# Redesigning a Minibinder for Glutathione Transferase, Round by Round

The target has only one tryptophan, and it sits in the middle of the surface a binder has to cover. Phenylalanines crowd around it, so a binder here must deal with a broad, greasy, aromatic patch. The target is glutathione transferase from the nematode Acrobeloides nanus, possibly just one domain of it. Enzymes of this family attach glutathione to reactive compounds.

Structures and outcomes alike are computed, not measured: the effect of each replacement is inferred from how a structure prediction model rates the modelled interface. Whether any of these designs really binds is unknown.

Target sequence: MVLAGCSEEDKETCFKEKFMPAVEKTFPVLIRYLRESESGFFFKSGVSWVDFFIANKVLSLNGFHPELFEKYNELKEHCDRVHSLPQLKNYLEKREKTPF

Starting binder, an 85-residue minibinder: SPEWEKQLIKIMKEYGVSDELINRVISKFDEFGKLYEEVFSKNDAASGFEKFSPKDAKRSISIGLLALAVFEGDDEFYKLYEKLN

On the target, Trp49 lies near Phe52 and Phe53. To one side, Leu30, Tyr33, Val50 and Ile54 line a greasy stretch that runs on to Phe19, Ala22, Val23, Thr26 and Phe27. Charged Lys25, Glu36 and Lys57 dot the edges. The binder covers this surface mostly with its helices 2 and 3.

Each round makes one replacement in the parent sequence, the best design so far. Try to guess each answer before reading the result.

## Round 1: aspartate in place of Glu14

Glu14 is on binder helix 1 and has no steady contact with the target. Aspartate keeps the negative charge on a shorter side chain. Does this variant hold on to the target more tightly?

Result: Seemingly not; its predicted grip stays similar, and the parent sequence is unchanged. Asp14 has no steady contact either, which probably explains why so little happens.

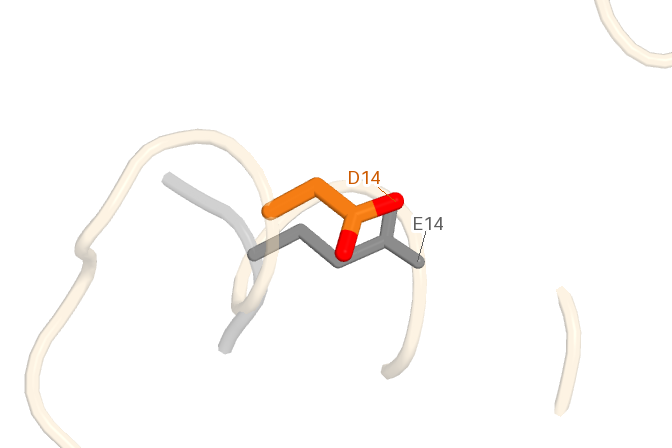
Aspartate in place of binder Glu14, with the old side chain gray and the new one orange; no target residue (blue) is close enough to be drawn. In every panel, a dashed line is a polar contact in that particular model; only those that persist from model to model count as bonds in the text.

## Round 2: tryptophan in place of Phe32

Phe32, on binder helix 2, packs against the target's Phe52, Phe53 and Asn56. Does the larger ring of tryptophan make the association less stable?

Result: No, predicted stability is about the same, and the parent sequence stays. Trp32 touches Trp49 and Phe53 but gives up Phe52 and Asn56. Nearby, binder Phe29 loses Phe53 and binder Leu35 loses Tyr91. The extra bulk seems to trade contacts rather than add to them.

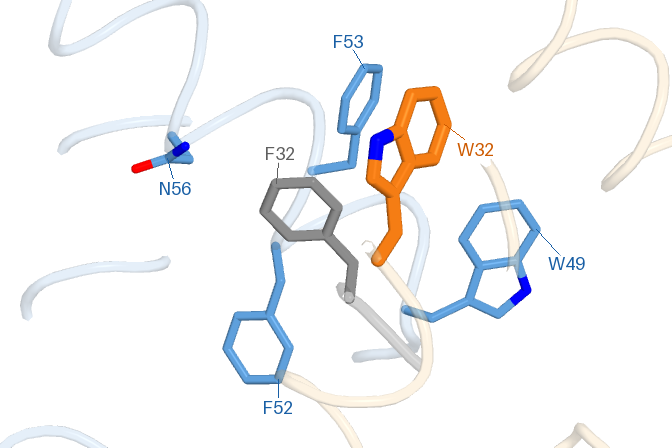
Tryptophan in place of binder Phe32, with target residues Trp49, Phe52, Phe53 and Asn56.

## Round 3: phenylalanine in place of Tyr81

Tyr81, on binder helix 4, packs against the target's Tyr33. Phenylalanine keeps the ring and drops the hydroxyl. Is this variant worse at binding than the parent sequence?

Result: No, the two are predicted to be comparable, and the parent sequence stays. Phe81 still packs on Tyr33, so the ring probably supplies most of what this position offers here.

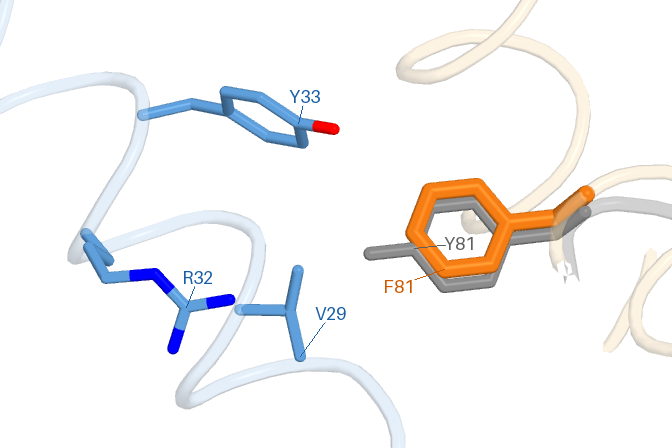
Phenylalanine in place of binder Tyr81, with target residues Val29, Arg32 and Tyr33.

## Round 4: histidine in place of Phe52

Phe52 of the binder, not to be confused with the target's Phe52, sits in a loop and makes no steady contact. Does a smaller, more polar histidine there tighten the hold on the target?

Result: Seemingly not; the predicted grip is much the same, and the parent sequence stays. His52 does pack on the target's Phe43, yet this new contact brings no visible gain. The contacts don't explain why.

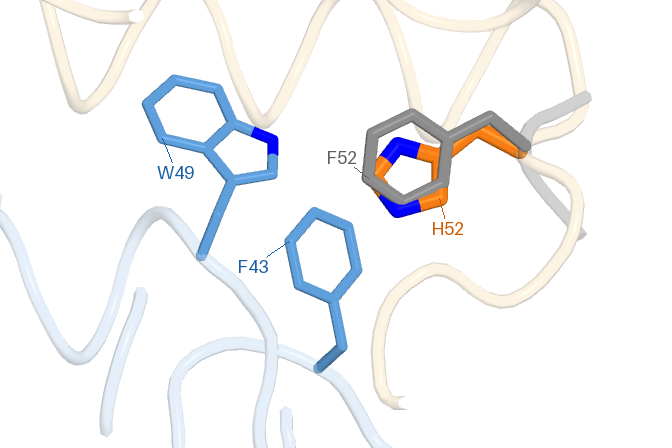
Histidine in place of binder Phe52, with target residues Phe43 and Trp49.

## Round 5: asparagine in place of Asp56

Asp56, on binder helix 3, packs against the target's Phe43. Asparagine is almost the same size but uncharged. Does losing the charge make the association less stable?

Result: No, the model expects about the same stability, and the parent sequence stays. Asn56 keeps the contact with Phe43, an uncharged ring, so the negative charge is probably not essential here.

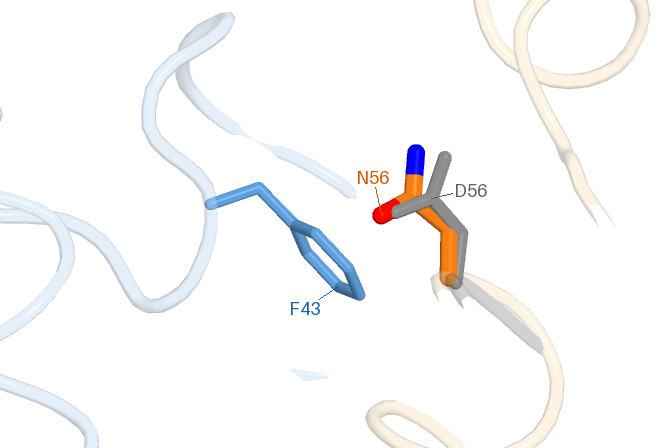
Asparagine in place of binder Asp56, with target residue Phe43.

## Round 6: aspartate in place of Glu72

Glu72, near the end of binder helix 3, only grazes the target's Ala4. Is the variant with the shorter aspartate worse at binding than the parent sequence?

Result: No, they are predicted to be on a par, and the parent sequence stays. Asp72 grazes Ala4 just as lightly. Charge is kept and little contact was at stake, which fits the flat outcome.

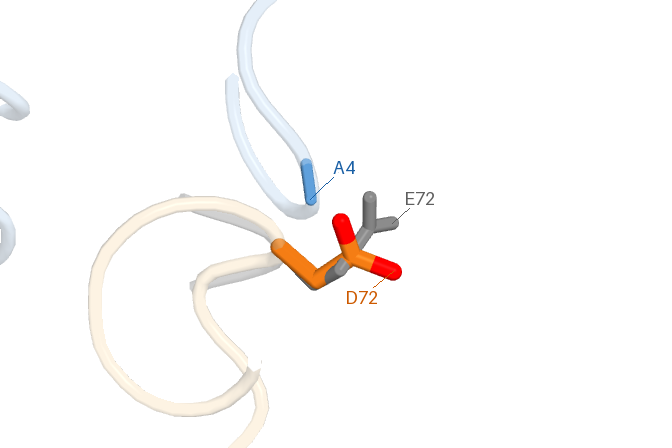
Aspartate in place of binder Glu72, with target residue Ala4.

## Round 7: alanine in place of Phe32

This round returns to Phe32, which still packs on the target's Phe52, Phe53 and Asn56. Alanine removes the whole ring. Does the variant hold on to the target more tightly?

Result: Seemingly yes; binding is predicted to be plainly better, and this variant becomes the parent sequence. Ala32 touches only Phe53, so the gain comes despite fewer contacts at this position. One inference that also fits the tryptophan result is that bulk is not needed here. The contacts alone don't show where the improvement comes from.

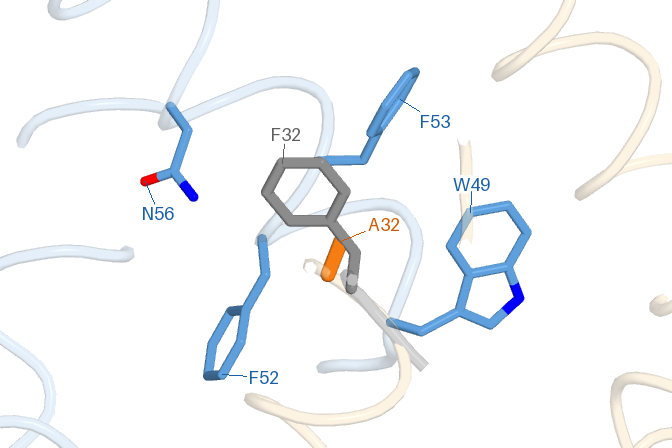
Alanine in place of binder Phe32, with target residues Trp49, Phe52, Phe53 and Asn56.

## Round 8: glutamate in place of Phe29

Phe29, one helical turn before Ala32, packs on the target's Trp49 and Phe53. Does a negatively charged glutamate make the association less stable?

Result: Yes, it is predicted to become far less stable, and the parent sequence stays. Glu29 keeps Phe53 and forms a salt bridge with the target's Lys57, but loses Trp49. Binder Tyr36 also loses its contacts with Val47 and Ser48, while binder Glu31 gains some with Asn56 and Tyr91. A charged side chain is probably a poor substitute for a ring against aromatic neighbors, even with a salt bridge in return.

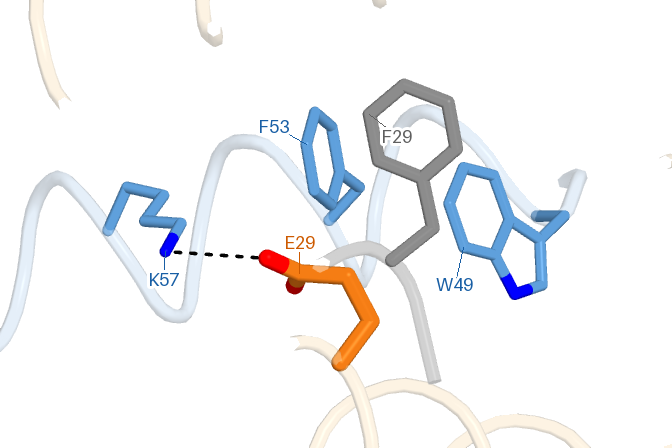
Glutamate in place of binder Phe29, with the old binder laid onto the new pose and target residues Trp49, Phe53 and Lys57.

## Round 9: isoleucine in place of Leu68

Leu68, on binder helix 3, packs on the target's Phe53. Isoleucine is equally greasy but branches differently. Is this variant worse at binding than the parent sequence?

Result: No, the prediction puts them level, and the parent sequence stays. Ile68 still packs on Phe53. Around it, contacts shuffle: Ala32 gains Trp49, while Tyr36 loses Val47. Similar size and greasiness probably make the two interchangeable.

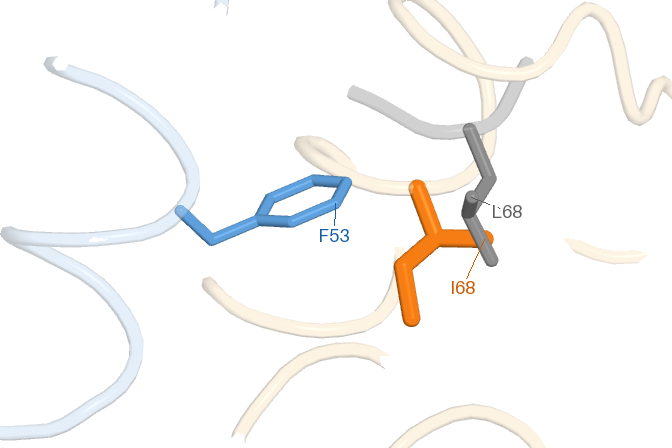
Isoleucine in place of binder Leu68, with target residue Phe53.

## Round 10: tyrosine in place of Ala69

Ala69, on binder helix 3, has no steady contact with the target. Does a large aromatic side chain there give a tighter hold?

Result: Seemingly yes; the model predicts plainly better binding, and this variant becomes the parent sequence, now with both Ala32 and Tyr69. Tyr69 packs on the target's Ala22 and Thr26. Some contacts elsewhere disappear, including that of binder Tyr78 with Thr26. The likely benefit is that a larger side chain reaches a surface alanine could not.

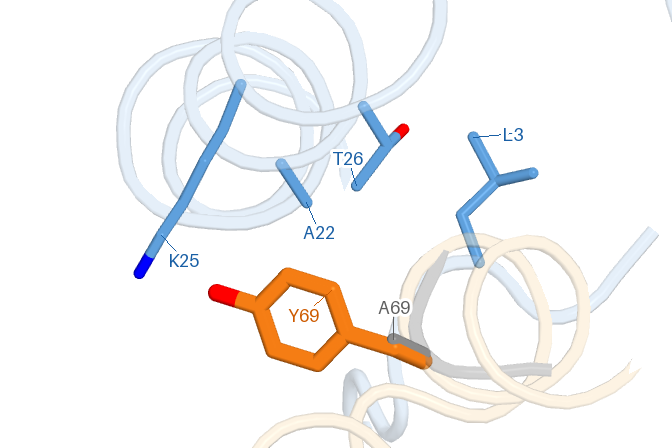
Tyrosine in place of binder Ala69, with target residues Leu3, Ala22, Lys25 and Thr26.

## Round 11: lysine in place of Phe29

Phe29 again packs on the target's Trp49 and Phe53. This time the replacement carries a positive charge. Does it make the association less stable?

Result: Yes, far less stable by prediction, and the parent sequence stays. Lys29 still touches Trp49 but loses Phe53, and Tyr36 loses its hydrogen bond to the backbone of Val47. Tyr69 gains contact with Lys25, without rescuing the design. As glutamate fared equally badly, charge of either sign seems unsuited to this spot.

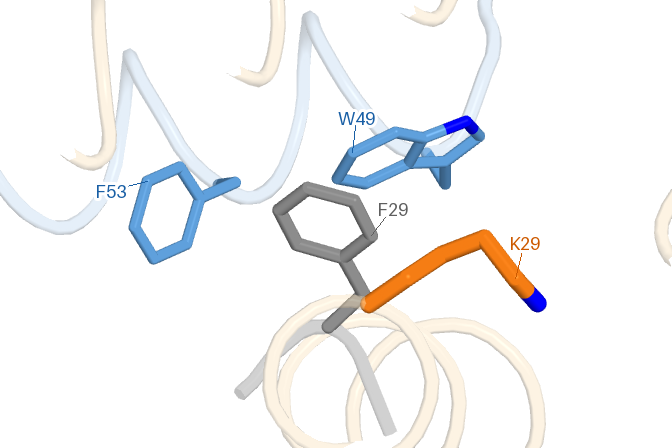
Lysine in place of binder Phe29, with target residues Trp49 and Phe53.

## Round 12: methionine in place of Leu8

Leu8, on binder helix 1, packs on the target's Trp49. Is the variant with methionine, also greasy but more flexible, worse at binding than the parent sequence?

Result: No, the two are predicted to be comparable, and the parent sequence stays. Met8 keeps the contact with Trp49, and the backbone of binder Gly73 gains a hydrogen bond to Lys18. One greasy side chain probably serves here as well as the other.

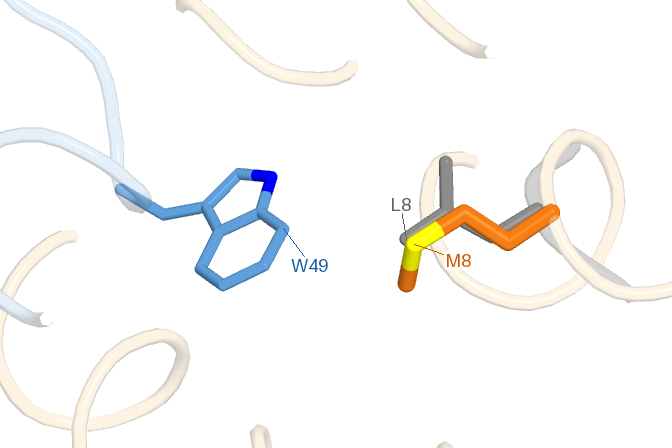
Methionine in place of binder Leu8, with target residue Trp49.

## Round 13: tyrosine in place of Phe49

Phe49, in a binder loop, packs on the target's Trp49. Tyrosine adds a hydroxyl to the ring. Does this variant hold on more tightly?

Result: Seemingly not; its predicted grip stays similar, and the parent sequence stays. Tyr49 has no steady contact with the target, so the lost packing on Trp49 probably contributed little.

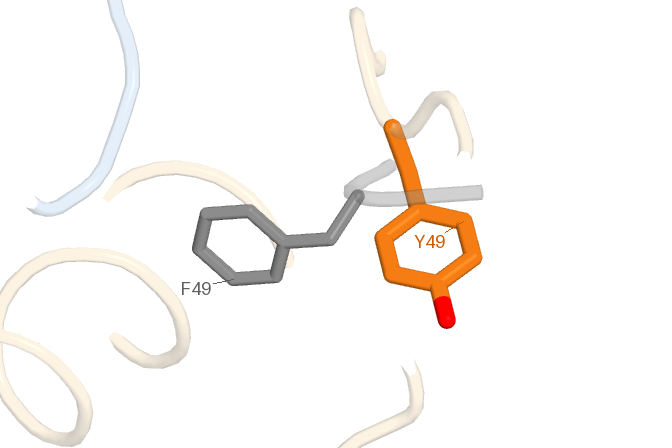
Tyrosine in place of binder Phe49, with the old binder laid onto the new pose; no target residue is close enough to be drawn.

## Round 14: tyrosine in place of Val70

Val70, on binder helix 3, packs on the target's Phe19, Ala22, Val23, Thr26 and Phe27. Does the much larger tyrosine make the association less stable?

Result: No, computed stability is about the same, and the parent sequence stays. Tyr70 keeps only Ala22 and Phe27. Its added size brings no broader contact, though the ring may make up for what is lost.

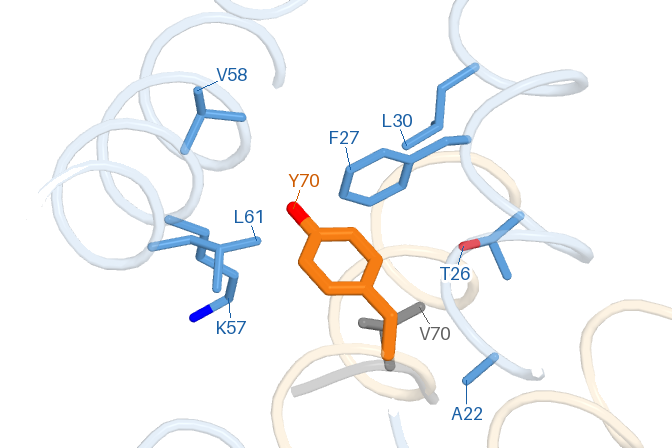
Tyrosine in place of binder Val70, with target residues Ala22, Thr26, Phe27, Leu30, Lys57, Val58 and Leu61.

## Round 15: glutamine in place of Asp56

Asp56 still packs on the target's Phe43. Glutamine is uncharged and longer. Is this variant worse at binding than the parent sequence?

Result: No, they are predicted to be equals, and the parent sequence stays. Gln56 keeps Phe43 in contact. Together with the asparagine result, this suggests that neither charge nor exact length matters much here.

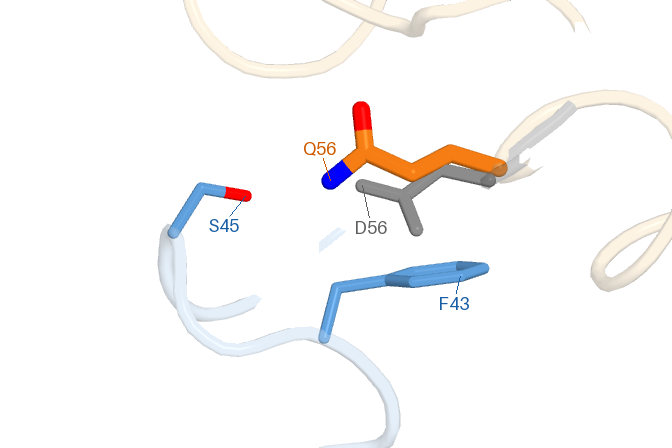
Glutamine in place of binder Asp56, with target residues Phe43 and Ser45.

## Round 16: tryptophan in place of Phe71

Phe71, on binder helix 3, packs on the target's Met1, Phe19, Lys57 and Leu61. Does the bigger ring of tryptophan improve the hold?

Result: Seemingly not; the predicted grip is similar, and the parent sequence stays. Trp71 keeps Lys57 and Leu61, gains Phe27, and loses Met1 and Phe19. Again, a larger ring seems to exchange contacts rather than add to them.

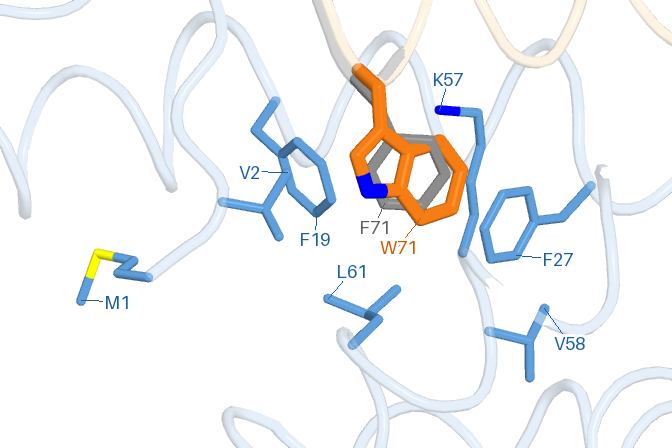
Tryptophan in place of binder Phe71, with target residues Met1, Val2, Phe19, Phe27, Lys57, Val58 and Leu61.

## The best design

The overall best is the parent sequence from Round 10, which carries alanine in place of Phe32 and tyrosine in place of Ala69. It is predicted to bind far better than the starting design.

Final binder sequence: SPEWEKQLIKIMKEYGVSDELINRVISKFDEAGKLYEEVFSKNDAASGFEKFSPKDAKRSISIGLLALYVFEGDDEFYKLYEKLN

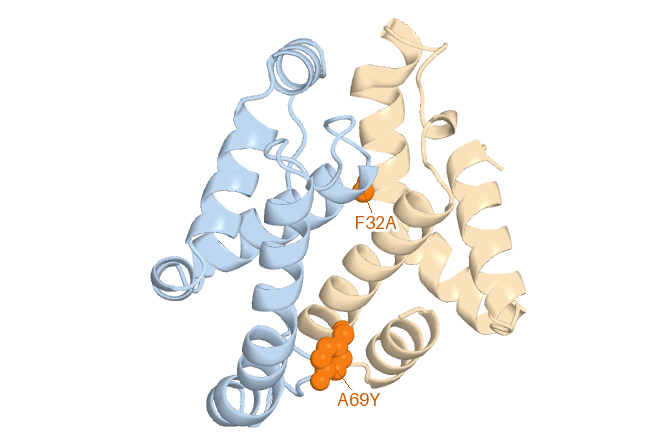
The whole final complex, with the target pale blue, the binder pale orange, and the side chains that differ from the start shown as orange spheres.

## What this target wants from a binder

The predictions favor a binder that meets the Trp49 and Phe53 patch with an uncharged aromatic side chain at position 29. Both charged replacements there are predicted to be very costly, so charge is the clearest thing to avoid. Close by, position 32 favors small alanine over phenylalanine, while tryptophan brought no gain over phenylalanine. Even on a greasy surface, then, more bulk is not always better.

On helix 3, position 69 favors tyrosine over alanine, reaching Ala22 and Thr26. It was tested only with Ala32 already present, so its value without that change is unknown. Positions 68, 70 and 71 rest on greasy target residues and tolerate the greasy or aromatic swaps tried, as does position 8 on helix 1. At position 56, contact with Phe43 persists with or without charge.

Other contacts look important but were never tested: binder Ile63 and Leu66 in the greasy stretch around Leu30, Val39 against Phe52 and Leu88, and Arg59 in its salt bridge with Glu36. Keeping them is a sensible default, not a demonstrated rule.